# Shaping an antibody against a bacterial DUF5659 protein

The starting design is an antibody Fv that sits against a bacterial DUF5659 domain-containing protein, mainly through its CDR-H2 loop.

Target: MEKQNKNQIWRCGSFYTVAFLILHGFDLVGVEPSSNPKRSIFVLKDSPERQELLQAFNFAEENSQSVLVDFRRAVSVIKSLKEKLYQEK

Starting design: VH: QVQLQQSGPRLVRPSQTLSLTCAISGDSITEEFANWSWIRQSPSRGLEWLGRTAYNDEPLNEYAVSVKSRITVNPDTSRNQFTLQLNSVTPEDTALYYCARSTRDLKGRALAYWGQGTLVTVSS VL: QSALTQPASVSGSPGQSITISCTGTSSDIGYSNSVTWYQQHPDKAPKVLLYYVDQRPSGVSSRFSGSKSGNTASLTISGLQAEDQADYHCSSRAKSGKIVFGGGTKLTVL

Modelled complex:
Amino acid sequence: MEKQNKNQIWRCGSFYTVAFLILHGFDLVGVEPSSNPKRSIFVLKDSPERQELLQAFNFAEENSQSVLVDFRRAVSVIKSLKEKLYQEK
Amino acid sequence: QVQLQQSGPRLVRPSQTLSLTCAISGDSITEEFANWSWIRQSPSRGLEWLGRTAYNDEPLNEYAVSVKSRITVNPDTSRNQFTLQLNSVTPEDTALYYCARSTRDLKGRALAYWGQGTLVTVSS
Amino acid sequence: QSALTQPASVSGSPGQSITISCTGTSSDIGYSNSVTWYQQHPDKAPKVLLYYVDQRPSGVSSRFSGSKSGNTASLTISGLQAEDQADYHCSSRAKSGKIVFGGGTKLTVL
Repeated sequence: MEKQNKNQIWRCGSFYTVAFLILHGFDLVGVEPSSNPKRSIFVLKDSPERQELLQAFNFAEENSQSVLVDFRRAVSVIKSLKEKLYQEK
Repeated sequence: QVQLQQSGPRLVRPSQTLSLTCAISGDSITEEFANWSWIRQSPSRGLEWLGRTAYNDEPLNEYAVSVKSRITVNPDTSRNQFTLQLNSVTPEDTALYYCARSTRDLKGRALAYWGQGTLVTVSS
Repeated sequence: QSALTQPASVSGSPGQSITISCTGTSSDIGYSNSVTWYQQHPDKAPKVLLYYVDQRPSGVSSRFSGSKSGNTASLTISGLQAEDQADYHCSSRAKSGKIVFGGGTKLTVL
């Protein structure tokens, strides 16, 4: 099991996955261009909870506690993330 | 249209590893919220879900308790496919094996797209 | 032994209605509405008939309907037709997140 350290980062090209992780306390470090010019790569500070959260996001049943979020928080996070995409262009 | 094409040997000897491949066209193994499953069917057991995989910038897996100690399901993003490996097979693993993709509708997560099926016989 | 219990066979005449039951536990059928019915004709892969208890995919006839009460889900086929002769499988998403299937029901149209 890989242990997190203060310099550990994780890259993810999936916008909504990133939003979900931010909702669960992940820190967005930056946004980078990808080989597909219509897509960006999000850079996050990694956390030991990543694997469990990705499992929930991809496999959990509708309405499972593990994937329920405050909708207003979700909207706020998504708007902030979109603003960062425009700023990092 | 999503299409799943299966391949792999149809005869496997006891104690060996059963290995099957499911190639995906009309979609990507990395598609958001997509889950890719292996299911088998036999007269004695009916349909039996074996496990699933997804790729979300890393592979993610979940397996049925009955096979958890022997199964591996891996996504292969470079070939747009996923594989089944079932170790230490016995004649009870003889079955018609299917791969499948979850529905695009998150409600219920039904298995909406199925491969053609591969009858695997485990016999000396 | 299948995790969900279905009758092994049911039969009906053209034009009649029939119902196929699928009984589980509070940890699967009774846990959530993630209940799916599959139709399987000979030598074919299963096809989704209903999902989320009663939702019909595009192209599935309104003759097929579903319901759930407690730990039992039901598939009803009205106006039975010869082409409805097939195997019918229910499935549920268990509390554990894993998929479980019923033993299947062979429907004969007489």

Numbering runs sequentially along each chain; binder residues are marked VH or VL, and target residues are unmarked. VH Asn35, Arg52, Ala54, Leu60 and Glu62 surround the target's helical Phe59, while VL reaches Glu61 in the adjoining loop. All structures and binding outcomes here are computed predictions, not observations.

## VL serine 34 to phenylalanine

Problem: In CDR-L1, VL Ser34 grazes Glu61. Does this design outperform the start?

Solution: No, it is predicted to underperform. The ring rests against Glu61, probably a poor partner for that carboxylate.

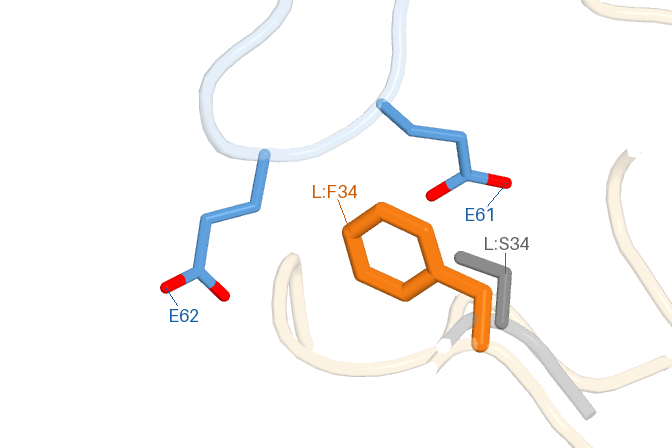
VL serine 34 to phenylalanine near Glu61 and Glu62, with the old side chain gray, the new orange and target residues blue. These views use one predicted model apiece and draw its polar contacts as dashes; the discussion ignores those that don't recur across predictions.

## VH aspartate 57 to asparagine, VH glutamate 58 to arginine, VL tyrosine 31 to glutamine

Problem: VH Asp57 touches Trp10 and Cys12, VH Glu58 salt-bridges Arg50, and VL Tyr31 lacks lasting contact. Do these changes damage the interface?

Solution: Yes, predicted binding suffers. Despite new hydrogen bonds to Gln51 and the Arg11 backbone, VH Arg58 puts positive charge beside Arg50, a plausible cause.

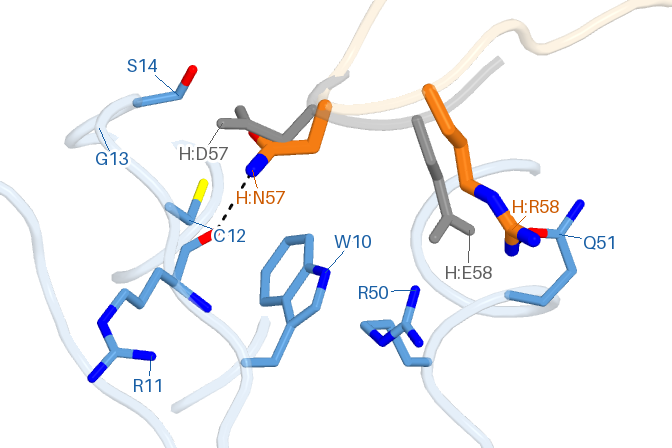
VH aspartate 57 to asparagine and glutamate 58 to arginine, near Arg11, Arg50 and Gln51.

## VH alanine 54 to tyrosine

Problem: In CDR-H2, VH Ala54 lies against Phe59. Does tyrosine make a better binder?

Solution: No, a far poorer one is predicted. No reliable pose emerges, so crowding is only a guess.

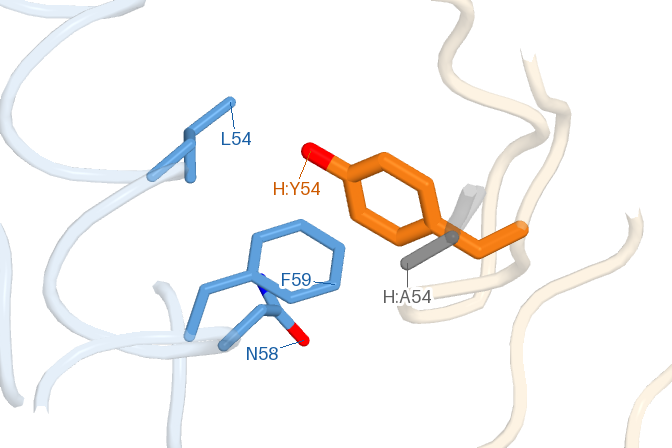
VH alanine 54 to tyrosine, near Leu54, Asn58 and Phe59.

## VH alanine 54 to arginine

Problem: What verdict would you give arginine at that same Phe59 contact?

Solution: Unfavourable; computed binding drops sharply. The pose is again uncertain, and arginine may simply be too large.

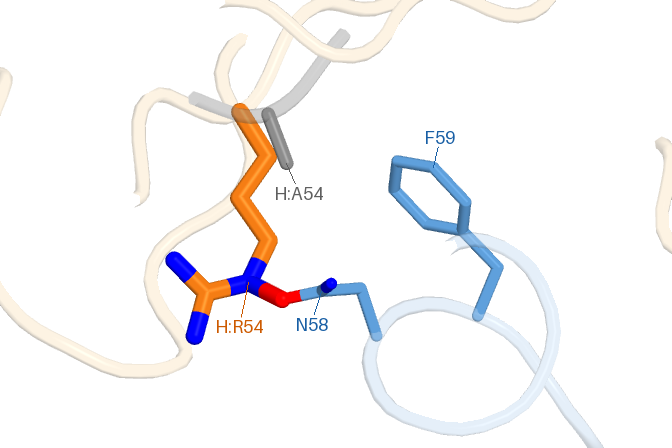
VH alanine 54 to arginine, near Asn58 and Phe59.

## VH arginine 104 to asparagine

Problem: In CDR-H3, VH Arg104 has no stable target partner. Is this change affinity-enhancing, affinity-reducing or neutral?

Solution: Strongly enhancing, by prediction, and this becomes the current lead. Asparagine hydrogen-bonds to the Asn58 backbone, and VH Glu32 gains bonds to the Tyr16 and Thr17 backbone. The shorter side chain may let the binder settle closer.

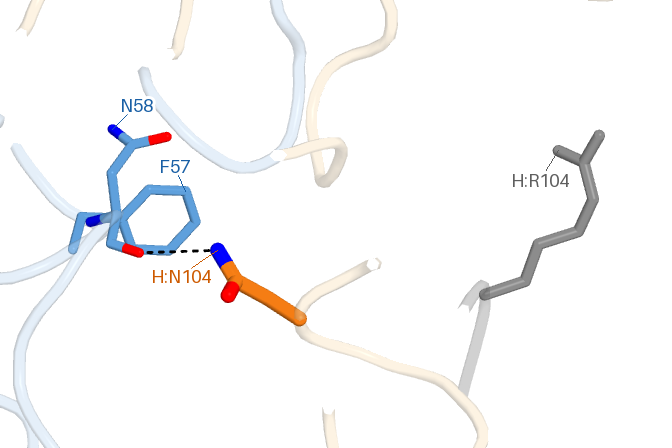
VH arginine 104 to asparagine near Phe57 and Asn58, with the old binder overlaid on the new pose.

## VH leucine 106 to glutamine, VH arginine 109 to lysine, VL arginine 93 to serine

Problem: Both arginines salt-bridge Glu61, while VH Leu106 makes no regular contact. Does this design outperform the current lead?

Solution: No, they are predicted to perform alike, so the lead stays. VH Lys109 hydrogen-bonds to the Phe59 and Ala60 backbone and VL Ser93 to Glu61, perhaps offsetting the lost bridges.

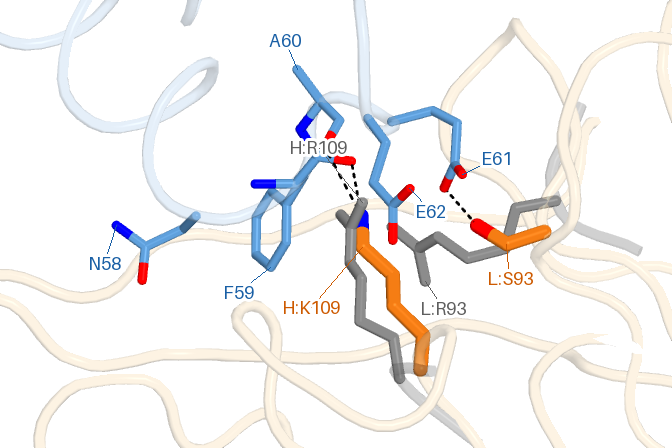
VH arginine 109 to lysine and VL arginine 93 to serine, near Phe59, Ala60 and Glu61.

## VH asparagine 56 to aspartate, VH arginine 109 to lysine, VL glycine 97 to serine

Problem: VH Asn56 hydrogen-bonds to Thr17 and Asn58, VH Arg109 pairs with Glu61, and VL Gly97 skims Phe59 and Glu61. Do the changes harm the interface?

Solution: Yes, modelled binding suffers badly. Aspartate keeps both bonds, but lysine loses the salt bridge, serine finds no partner and VH Glu32 loses its backbone bonds. No single change can be blamed.

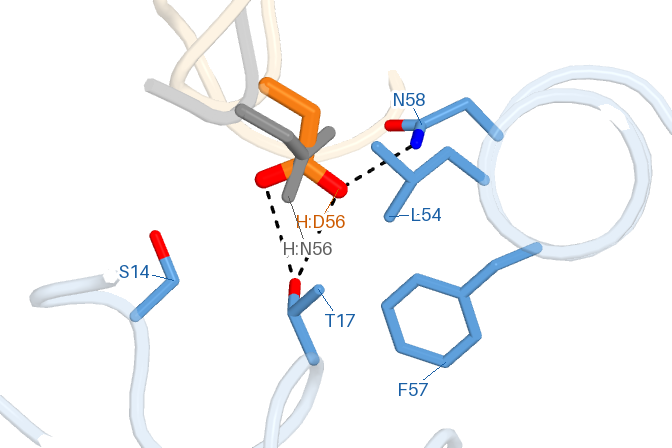
VH asparagine 56 to aspartate, near Ser14, Thr17 and Asn58.

## VH glutamate 32 to tyrosine

Problem: In CDR-H1, VH Glu32 hydrogen-bonds to Thr17 and the backbone there and at Tyr16. Is the tyrosine version a better binder?

Solution: No, it is predicted to be much poorer. Tyrosine touches Ser14, Tyr16 and Phe57 and bonds to nearby backbone, but loses Thr17. It may also displace VH Phe33 from Tyr16.

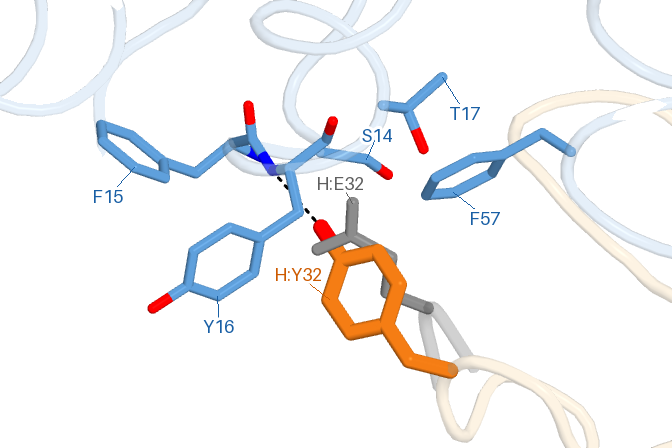
VH glutamate 32 to tyrosine, near Tyr16, Thr17 and Phe57.

## VH asparagine 56 to aspartate, VL serine 34 to threonine, VL glycine 97 to glutamate

Problem: VH Asn56 bonds to Thr17 and Asn58, VL Ser34 now bonds to Glu61, and VL Gly97 brushes the target. What is your verdict?

Solution: Unfavourable; predicted binding falls steeply. Aspartate adds a bond to Ser14 and glutamate one to Ser64, but threonine loses Glu61. Both designs replacing VL Gly97 fare badly, so CDR-L3 may need glycine, though neither isolates it.

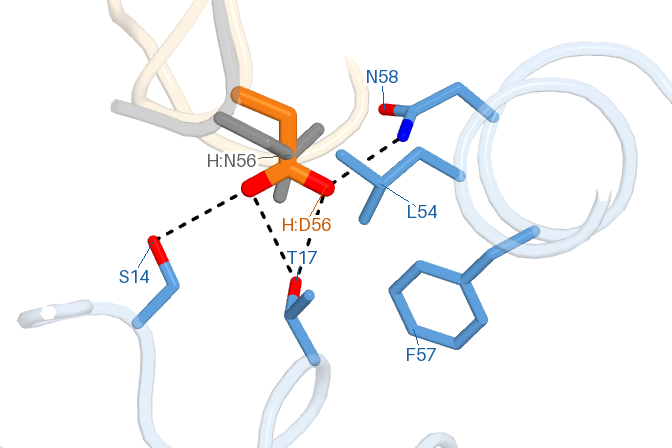
VH asparagine 56 to aspartate, beside Ser14, Thr17 and Asn58.

## VH asparagine 56 to aspartate, VH aspartate 57 to serine, VL arginine 93 to serine

Problem: VH Asn56 bonds to Thr17 and Asn58, VH Asp57 to the Gly13 backbone, and VL Arg93 salt-bridges Glu61. Are the changes enhancing, reducing or neutral?

Solution: Affinity-enhancing in the model, and all three enter the current lead. VH Asp56 bonds to Ser14, Thr17 and Asn58, VH Ser57 meets Trp10 and Cys12, and VL Ser93 bonds to Glu61. VH Asn104 and Arg109 gain bonds to target backbone. This wider network may explain the shared gain.

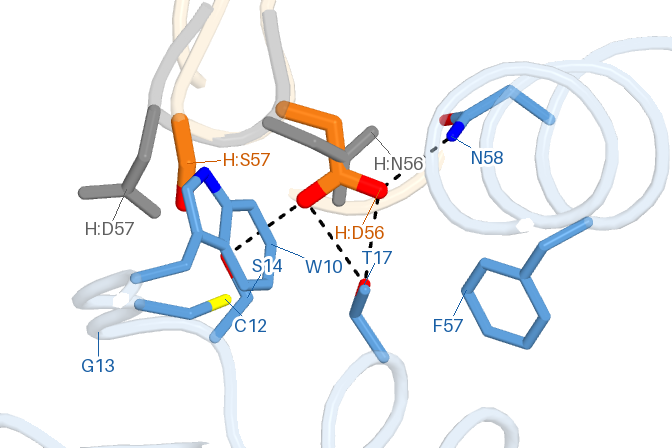
VH asparagine 56 to aspartate and aspartate 57 to serine, near Trp10, Cys12, Ser14, Thr17 and Asn58.

## VH leucine 60 to phenylalanine, VL serine 32 to threonine, VL tyrosine 52 to serine

Problem: VH Leu60 nestles against Leu54, Asn58 and Phe59; VL Ser32 bonds to Glu61, and VL Tyr52 to Glu62. Does this design outperform the current lead?

Solution: No, it is predicted to underperform greatly. Threonine retains Glu61, but phenylalanine trades Asn58 for Gln55 and serine loses Glu62. Either could contribute.

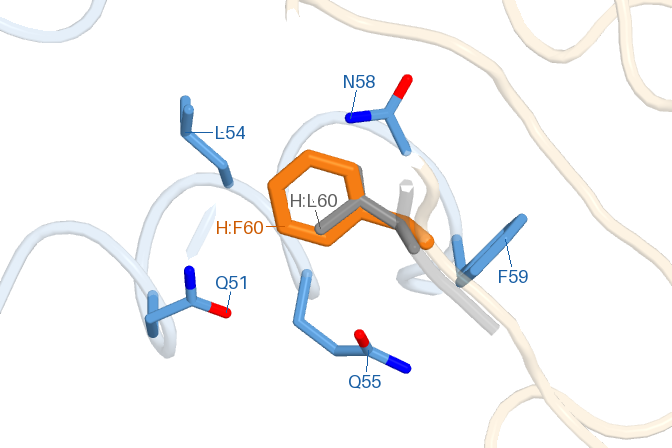
VH leucine 60 to phenylalanine, near Leu54, Gln55, Asn58 and Phe59.

## VH arginine 52 to methionine, threonine 53 to isoleucine, leucine 60 to valine

Problem: All three border Phe59: VH Arg52 bonds to its backbone, VH Thr53 grazes it and VH Leu60 presses against it. Is the interface damaged?

Solution: Yes, binding is expected to suffer. Packing partners remain, but methionine cannot donate arginine's hydrogen bond, one possible cause.

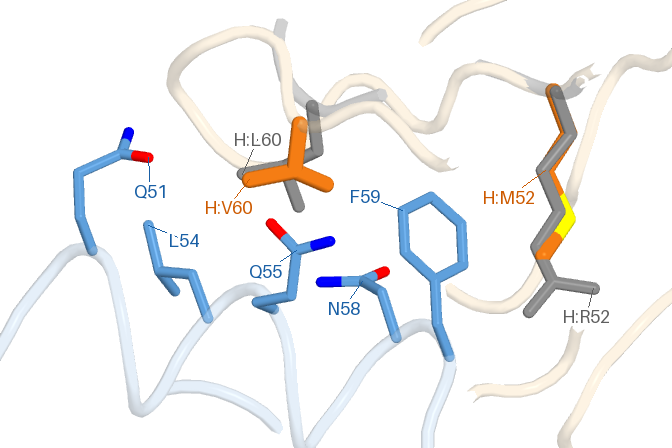
VH leucine 60 to valine and arginine 52 to methionine, near Leu54, Asn58 and Phe59.

## VH lysine 107 to proline

Problem: In CDR-H3, VH Lys107 makes no persistent target contact. Does proline give a better binder?

Solution: No, predictions put them on par, and lysine stays. Proline also lacks contact, probably explaining the tolerance.

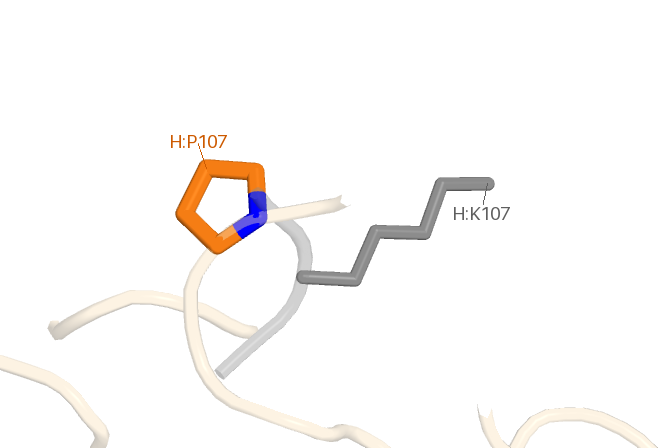
VH lysine 107 to proline, with no target residue close enough to draw.

## VH alanine 54 to asparagine

Problem: VH Ala54 still touches Phe59. What verdict does asparagine earn?

Solution: Unfavourable; computed binding plunges. Asparagine keeps Phe59 and bonds to Asn58, but VH Asn104 loses its Phe57 backbone bond. As with tyrosine and arginine, space seems limiting.

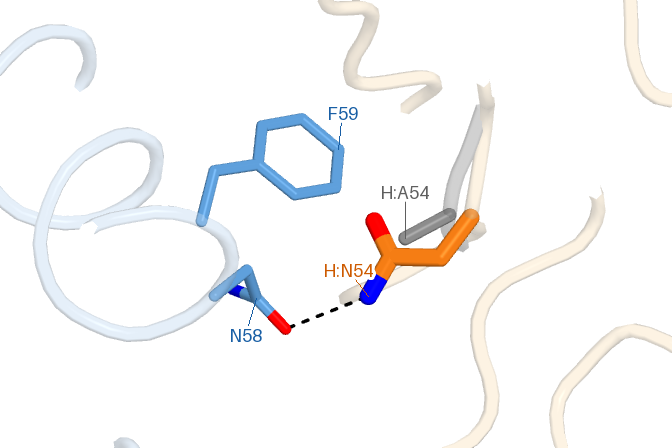
VH alanine 54 to asparagine, near Asn58 and Phe59.

## VH aspartate 56 to asparagine, VH asparagine 104 to isoleucine, VL serine 93 to glutamate

Problem: VH Asp56 bonds to Ser14, Thr17 and Asn58, VH Asn104 to the Phe57 and Asn58 backbone, and VL Ser93 to Glu61. Enhancing, reducing or neutral?

Solution: Affinity-neutral by prediction, so the lead stands. Asparagine keeps all three bonds, and isoleucine lies against Phe57 and Asn58. Glutamate bonds to the Glu62 backbone but nears its negative charge. Gains and losses may cancel.

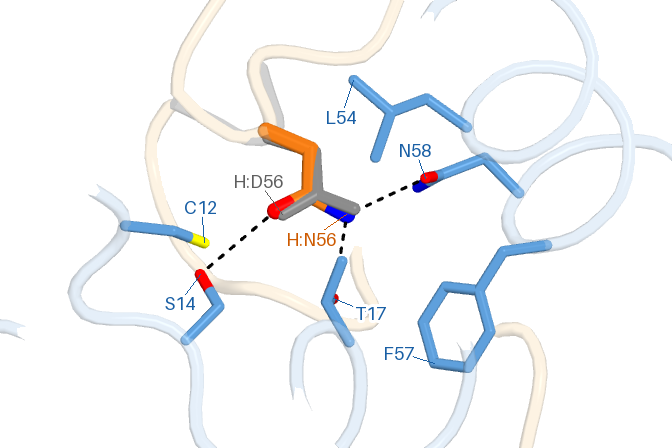
VH aspartate 56 to asparagine, near Ser14, Thr17 and Asn58.

## What this target wants

The best design, predicted to bind far better than the start, carries VH Asp56, Ser57 and Asn104 with VL Ser93.

Final design: VH: QVQLQQSGPRLVRPSQTLSLTCAISGDSITEEFANWSWIRQSPSRGLEWLGRTAYDSEPLNEYAVSVKSRITVNPDTSRNQFTLQLNSVTPEDTALYYCARSTNDLKGRALAYWGQGTLVTVSS VL: QSALTQPASVSGSPGQSITISCTGTSSDIGYSNSVTWYQQHPDKAPKVLLYYVDQRPSGVSSRFSGSKSGNTASLTISGLQAEDQADYHCSSSAKSGKIVFGGGTKLTVL

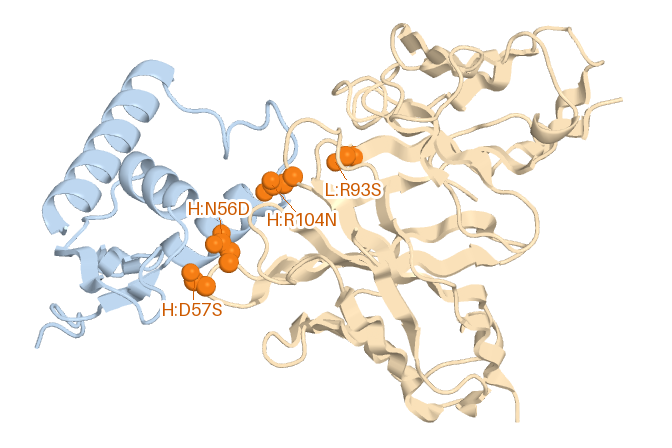
The final complex, target pale blue and binder pale orange, with changed side chains as orange spheres.

The predictions favour a snug enclosure for Phe59: a small alanine at VH 54 and, less certainly, VH Arg52 and Leu60. The clearest gain is asparagine replacing arginine at VH 104, though isoleucine is tolerated in combination. They also favour a compact hydrogen-bonding residue at VH 56, glutamate at VH 58 facing Arg50, and VH Arg109 and VL hydroxyl groups around the target's Glu61 and Glu62.

They argue against enlarging VH Ala54 or placing aromatic rings at VH 32 or VL 34. Grouped changes also caution against positive charge beside Arg50 and against replacing VL Gly97.